# Fitting a helical minibinder to a DUF3168 protein

The starting design is a 63-residue minibinder that lays two helices against its target, a DUF3168 domain-containing protein from Nocardioidaceae. All structures and binding effects described here are computed predictions, and none is an experimental finding.

Target sequence: MTAQANVDAILTVLNAALSPRKAYDLDKVPSTRPPQYVEITLARRFGANLKRSASTGIVGYRLTVAAVSQTTVSSVRTDLEECRAALEFNRLSVGPAKTTPIQFETNDDADYGSGWFAEYMTFTFAIGA

Starting binder sequence: SRERMEERLAKAEKQFRKYMKNLEEDFKENGGDEDEEDFELMKRLFYESFIEDVKEILEEAAQ

Backbone model:
């Protein structure tokens, strides 16, 4: 199980929920930033080195979801609420495995430069083989 | 059937115990003090996943 497989599964869910707005992996945001979009970052918590045997593929993650907009704060909050509705308490399929129910952690302001409104939410989940 | 339900419950419990054992062993071998909160969190996450598995199995059996 790879971190990228988890990113891909999350993006599939978010892009379905947000359409026609888009969610991107951090390094895939277009160089000409869309006027309204979502950006995700997936960070490992514990268990990053669990690859001692096939039975030890347990990994914990923190998912950061940032909503970014040039127009209004309310568009940022709407996008985040839709992301939360798509993610919170859901179990995602990642290949043959399922995540634990995804849990919301926190919501706070973000800084994406002058002229942009942004906030982020964090979520936590784990996955095993 | 009742037999299918019992088989699925046993499988869910076995999987949960396997995850908990693997997580405990990994923390013992690789964890430090800074990992303790995440370790406890991951245990809780897998416990909650097990509870959801049990609920699903029982609800399907009640149909």
């Amino acid at each position: 199980m790879t971190a990228q497989a988890n990113v891909d599964a999350i993006l599939t869910v978010l892009n379905a929920a947000l359409s026609p707005r888009k969610a991107y992996d951090l390094d895939k945001v277009p160089s000409t930033r869309p006027p309204q979009y979502v950006e995700i970052t997936l960070a490992r918590r514990f268990g990053a080195n669990l690859k001692r045997s096939a039975s030890t593929g347990i990994v914990g993650y923190r998912l950061t979801v940032a909503a970014v907009s040039q127009t209004t704060v309310s568009s940022v909050r709407t996008d985040l609420e839709e992301c939360r509705a798509a993610l919170e308490f859901n179990r995602l399929s990642v290949g043959p495995a399922k995540t634990t129910p995804i849990q919301f952690e926190t919501n706070d302001d973000a800084d994406y430069g002058s002229g942009w409104f942004a906030e982020y939410m964090t979520f936590t989940f784990a996955i095993g083989a | 059937s009742r037999e299918r339900m019992e088989e699925r419950l046993a499988k869910a419990e076995k999987q949960f115990r396997k995850y908990m054992k693997n997580l405990e062993e990994d923390f013992k071998e690789n964890g430090g003090d800074e990992d303790e909160e995440d370790f406890e969190l991951m245990k809780r996450l897998f416990y909650e996943s097990f509870i959801e598995d049990v609920k699903e199995i029982l609800e399907e059996a009640a149909q």

On the binder's helix 1, Y19 rests against target I58 and G128, while L23 and F27 meet target F46. Helix 2 sets L41, M42, L45 and the binder's own F46 against the target's strands and neighboring loops. On either side of that nonpolar run, binder D38 and D53 form salt bridges with target R45 and R91.

Each step makes one or more mutations in the parent, meaning the best design so far, and is judged against it.

## Aspartates at the interface

Is the binder mutation D38E tolerated without loss of predicted affinity? No, the predicted loss is large. In the parent, D38 on helix 2 lies against target R45 and pairs with its charge. Glutamate keeps the negative charge but reaches one carbon farther, and the variant cannot be placed reliably on the target. Charge alone seems insufficient here.

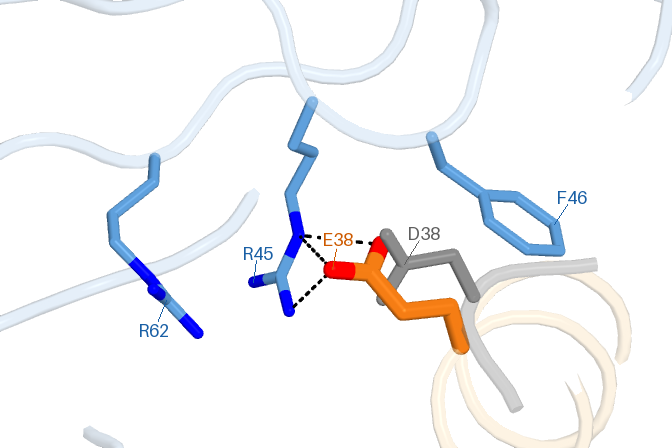
D38E beside target R45, F46 and R62, with the old side chain in gray, the new one in orange and target residues in blue. Here and below, any dashes link polar atoms that lie close in one sampled model; the text follows the consensus of the predictions, so the two can differ.

What is the verdict on K18R/D53L? Strongly detrimental to predicted binding. Binder K18, on helix 1, has no lasting contact with the target, whereas D53, on helix 2, forms the salt bridge to target R91. Leucine cannot make that bridge, and the pair yields no dependable binding arrangement. The lost charge is the natural suspect, but this step cannot separate the two mutations.

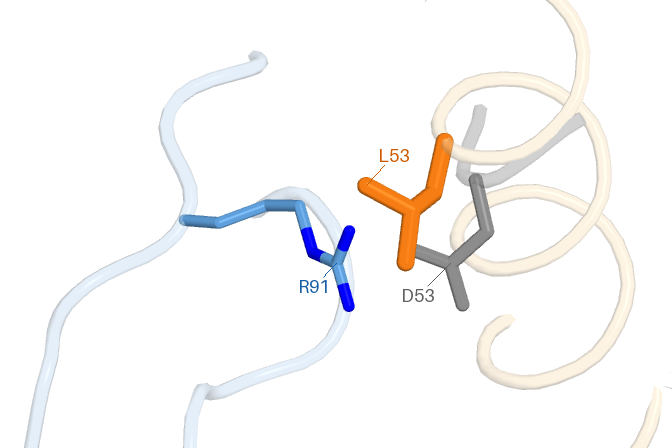
D53L near target R91, with the variant laid onto the parent's pose.

With D26W, does the binder become less sticky toward the target? Yes, it is predicted to be far less sticky. Binder D26, on helix 1, touches L50 in a target loop. A large aromatic ring might seem a good partner for leucine, yet the variant's position on the target becomes uncertain. Tryptophan may be too bulky, or the acid it replaces may matter.

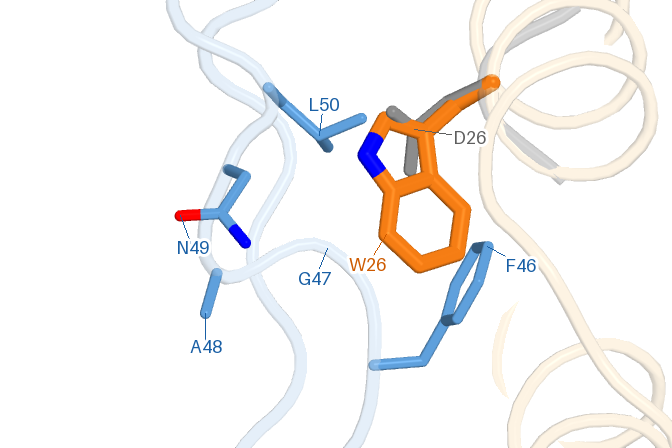
D26W by target F46, G47, A48, N49 and L50, with the variant overlaid on the parent's pose.

Does D53H make this a weaker binder? Yes, much weaker in the prediction. Histidine can form hydrogen bonds, but it offers target R91 no negative charge, and no convincing complex emerges. With position 53 now changed alone, there is better reason to infer that the aspartate's salt bridge helps hold helix 2 in place.

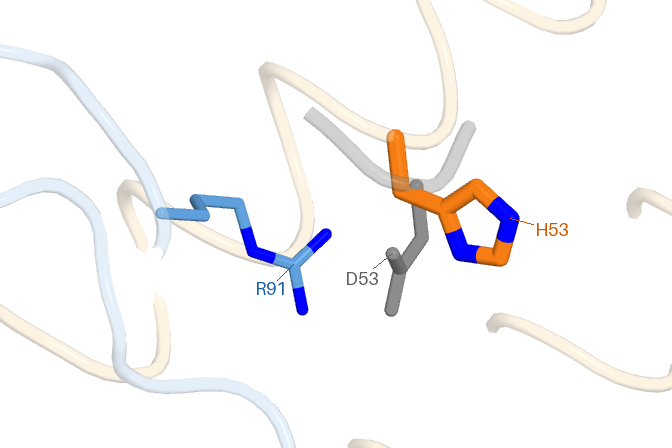
D53H alongside target R91.

Is D38N tolerated without loss of affinity? No, predicted affinity falls. Asparagine is about the size of aspartate but lacks the charge for a salt bridge with target R45, and the variant has no trustworthy placement. Together with D38E, this suggests that binder position 38 needs both a short reach and a negative charge. The starting design remains the parent.

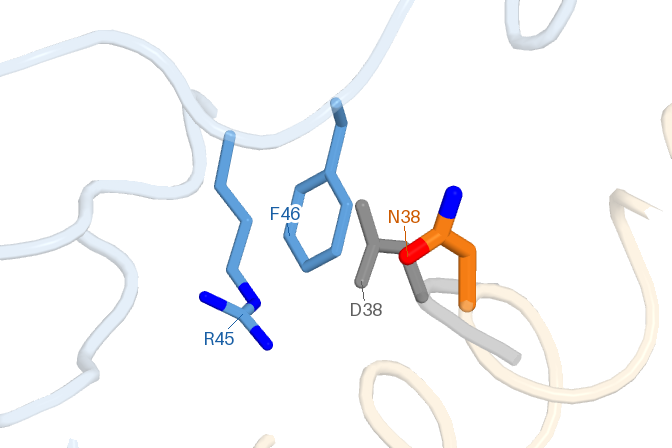
D38N next to target R45 and F46.

## Helix 1 and the surface around target I58

How is Y19L judged? Detrimental, according to the model. Binder Y19 touches target I58 and G128 and hydrogen-bonds to the backbone of A129. Leucine keeps only the contact with I58. Elsewhere, binder R44 gains a hydrogen bond to target Q103, while M42 leaves target G60. A purely nonpolar side chain cannot bond to the backbone, which plausibly accounts for the decline.

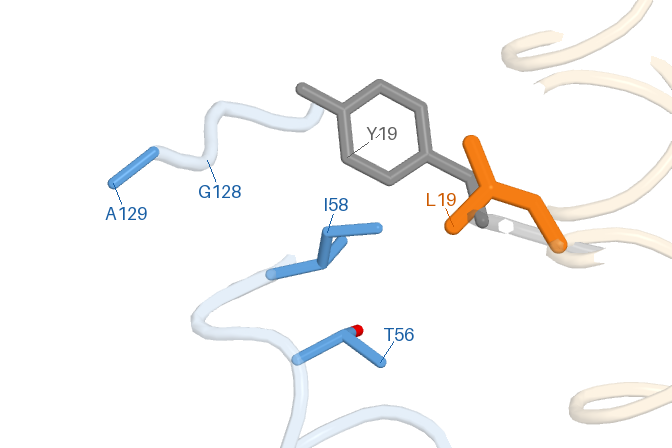
Y19L among target T56, I58, G128 and A129.

Does N22D leave the binder less sticky? No, it is predicted to become stickier. Binder N22 only grazes target S55, T56 and I58. Aspartate, similar in shape but negatively charged, settles against target R52 and forms a salt bridge with it. Binder D26 also picks up target F46, and M42 picks up I58. The likely benefit is that a nearly idle position now complements a nearby positive charge. N22D is carried forward in the new parent.

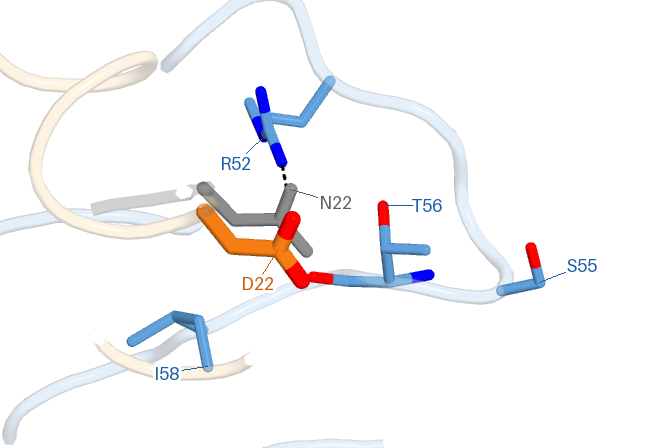
N22D with target R52, S55, T56 and I58.

Does L23R weaken the binder? Yes, predicted binding is far weaker. Binder L23 lies against the ring of target F46, a good match between nonpolar surfaces. With arginine, the complex can no longer be modelled with confidence. A long, charged side chain probably fits poorly into a space that suits a compact, oily one.

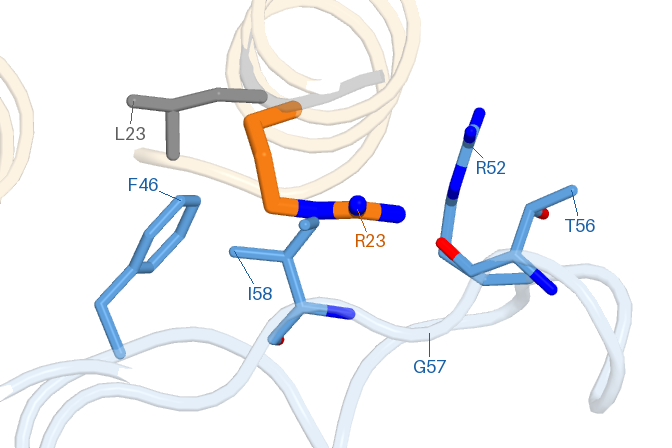
L23R near target F46, R52, T56, G57 and I58, with the variant superimposed on the parent's pose.

## The nonpolar middle

Can the binder take N30F/L41F without losing affinity? No, the computed loss is large. Binder N30, on helix 1, touches target L50, and L41, on helix 2, sits against target R45 and T124. With rigid aromatic rings at both positions, no reliable fit is found. Crowding is possible, but neither mutation can be singled out.

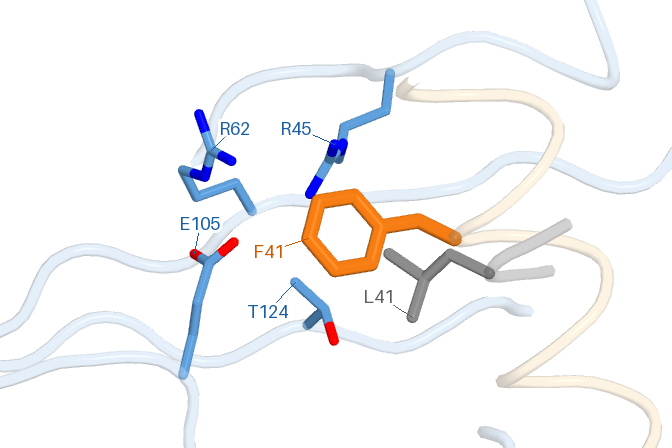
L41F amid target R45, R62, E105 and T124.

What is the verdict on L45W? Detrimental in the prediction. Binder L45 nestles against target T100, Q103, F125 and A126. Tryptophan keeps these neighbors and adds T124, while binder D22 and D26 reach target T56 and E48 reaches P101. However, binder L23, D26 and F27 all lose target F46. The larger ring on helix 2 seems to shift helix 1 off that residue, so local gains can carry a distant cost.

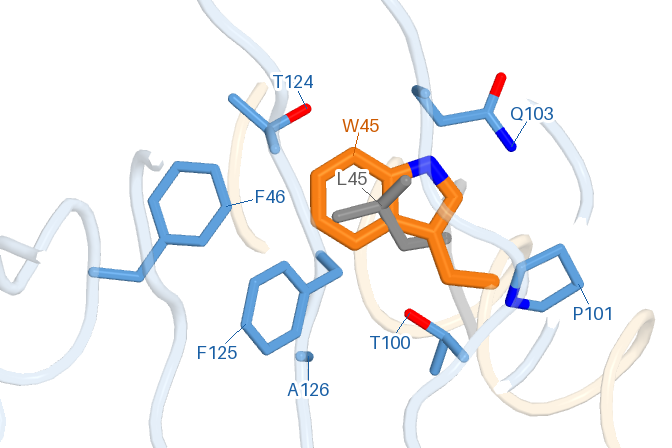
L45W with target F46, T100, P101, Q103, T124, F125 and A126.

With E25D/M42E, does the binder become less sticky? Yes, far less, the model predicts. In this parent, binder E25 forms a salt bridge with target R52, and M42 lies among target F46, I58, V59 and G60. The variant has no well-defined placement. Shortening E25 could strain its bridge, and burying glutamate among nonpolar groups is usually costly, so either or both could be responsible.

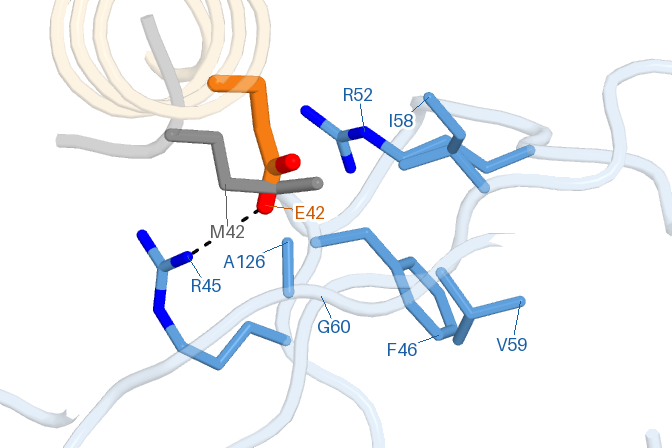
M42E surrounded by target R45, F46, R52, I58, V59, G60 and A126.

Does L23F make a weaker binder? Yes, a much weaker one by prediction. Phenylalanine preserves the nonpolar character of binder L23 and could in principle stack with target F46, but the model finds no secure fit. Since arginine also fares badly, position 23 appears to depend on leucine's size and shape.

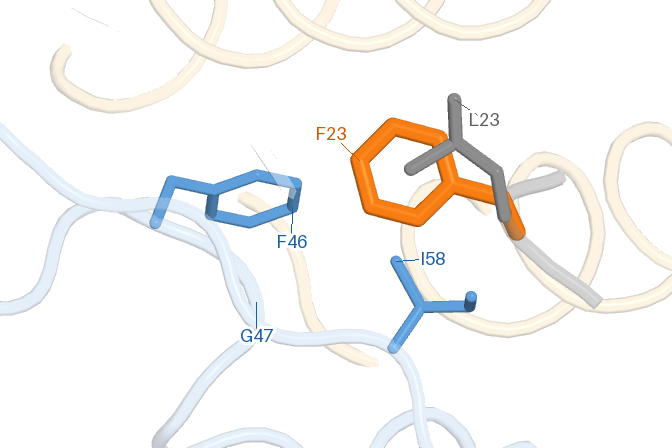
L23F beside target F46, G47 and I58.

## Around the rim of the interface

Is D35A tolerated with affinity intact? No, the model expects affinity to drop. Binder D35, on helix 2, touches target F46, and the smaller alanine makes no consistent contact. Binder F27 also loses target F46, L41 loses T124, and D38 no longer lies snugly along R45. The aspartate may help to seat this end of the helix.

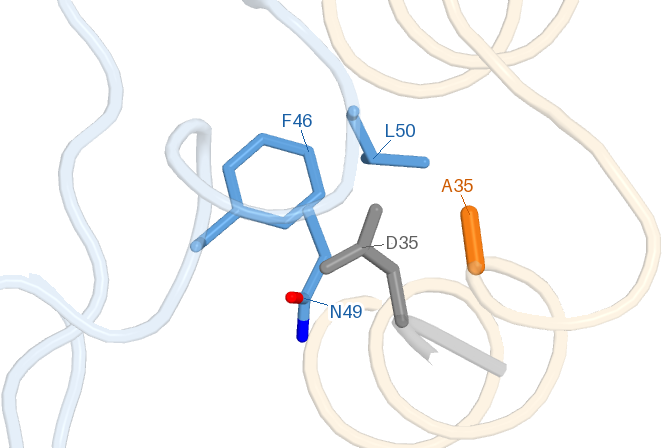
D35A near target F46, N49 and L50.

And the verdict on D38W? Detrimental to predicted binding. Tryptophan gives up the salt bridge with target R45 and leans on target F46, which binder L23, D26 and M42 then cease to touch. Binder E48 and E52 gain contacts with target P101 and R91, evidently without making up the difference. The ring appears to displace useful neighbors as well as removing the charge.

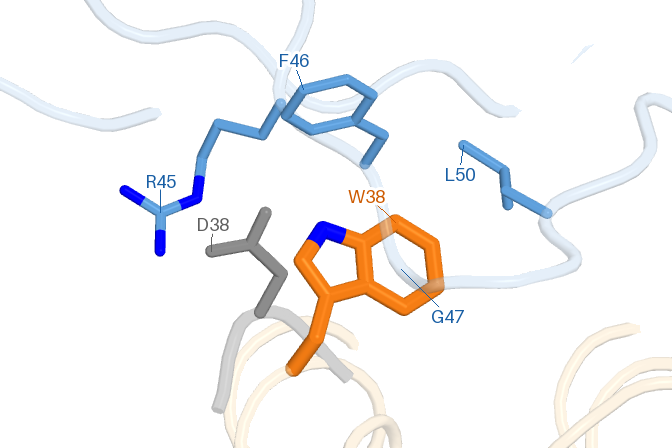
D38W with target R45, F46, G47 and L50.

Does D26E make the binder less sticky? No, the prediction is that it grows stickier. In the parent, binder D26 touches target F46 and forms a salt bridge with R52. Glutamate still touches both and, in place of the bridge, extends to G47 and A48, hydrogen-bonding to the A48 backbone. Binder M42 trades target I58 for R45, and F27 and D35 lose target F46. A slender, polar extension seems to suit this loop better than tryptophan's bulk does. D26E joins N22D in the parent.

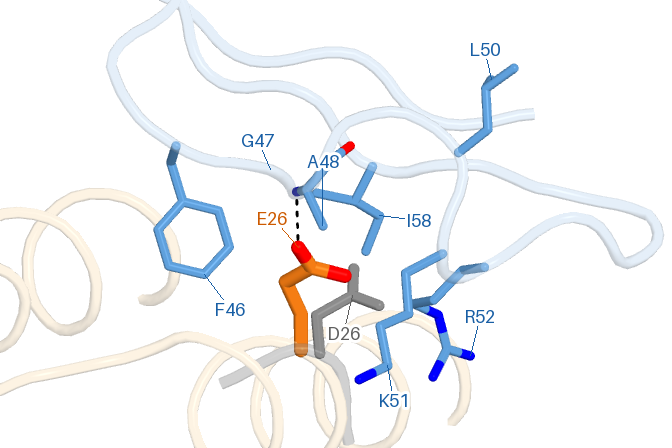
D26E alongside target F46, G47, A48, L50, K51, R52 and I58.

In this new parent, does D38E make a weaker binder? Yes, again far weaker in the prediction. This time glutamate is seen to keep the salt bridge with target R45 and to rest against it. Binder M42, F46 and S49 gain contacts with target A126, G128 and R91, respectively, but L23 and F39 lose target F46, and L41 loses T124. The longer side chain may hold its bridge only by shifting the binder, although the contacts do not fully explain so large a loss.

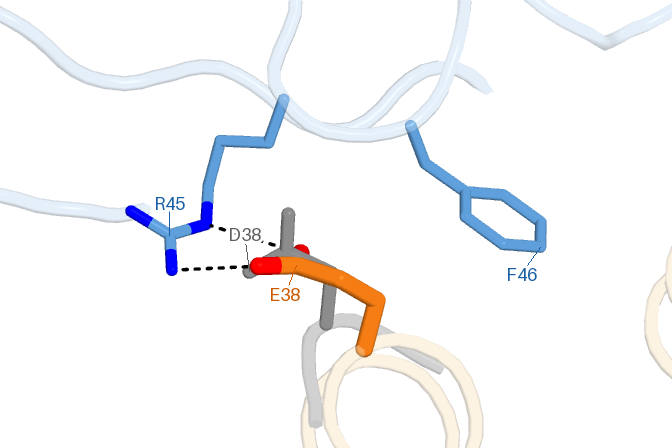
D38E in the N22D/D26E binder, next to target R45 and F46.

Is Y19H/E48L tolerated without loss of affinity? Yes, and predicted affinity even improves. In this parent, binder Y19 touches target I58 and G128. Histidine gives up those contacts and hydrogen-bonds to the A129 backbone, which leucine could not do. On helix 2, E48 touches target P101, and its leucine replacement covers both P101 and Q103. Binder N30 gains a hydrogen bond to target N49, while L45 loses Q103 and S49 loses T100. A backbone bond and a nonpolar partner for proline are both plausible benefits, but the credit cannot be divided. Both mutations are kept.

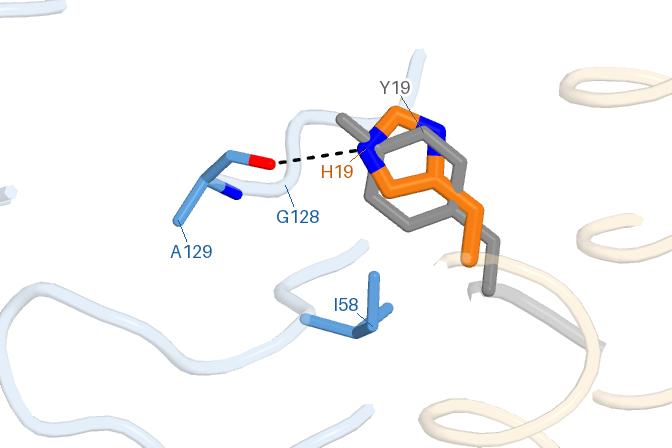
Y19H beside target I58, G128 and A129.

## The interface as a whole

The best design is Y19H/N22D/D26E/E48L. It is predicted to bind far better than the starting design, and its interface is modelled with confidence.

Final binder sequence: SRERMEERLAKAEKQFRKHMKDLEEEFKENGGDEDEEDFELMKRLFYLSFIEDVKEILEEAAQ

In this complex, binder E26 holds the salt bridge to target R52, and D22 rests against I58. The contact that accompanies a mutation's first appearance need not survive later changes.

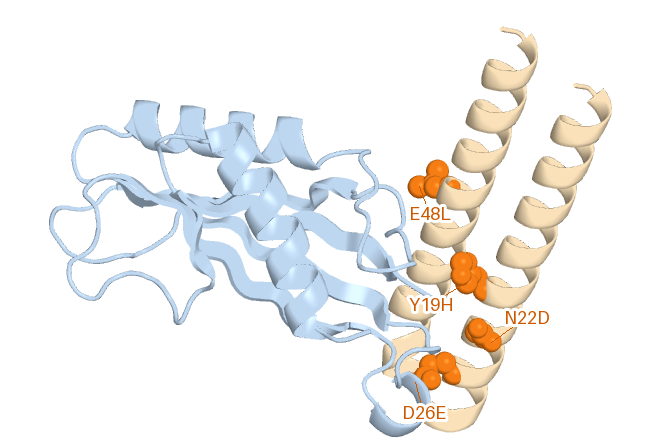
The whole final complex, with the target in pale blue, the binder in pale orange and the side chains that differ from the start as orange spheres.

The predictions favor a closely fitted nonpolar center. Binder L23, F27, F39 and M42 gather around target F46, while L41, L45 and binder F46 cover the surface from target T124 to I127. Leucine is preferred at 23 and 45, where larger side chains fare worse.

Around that center, the predictions favor acids facing the target's arginines: aspartate at binder 38 for R45, aspartate at 53 for R91, and D22 and E26 in the neighborhood of R52. Length matters, since glutamate helps at 26 and hurts at 38. At the edges, they favor keeping D35 and combining a hydrogen-bonding histidine at 19 with leucine at 48.

The changes to avoid, by these predictions, are removing the acids at 38 or 53, placing a charge at 23, and adding aromatic bulk at 23, 26, 38 or 45.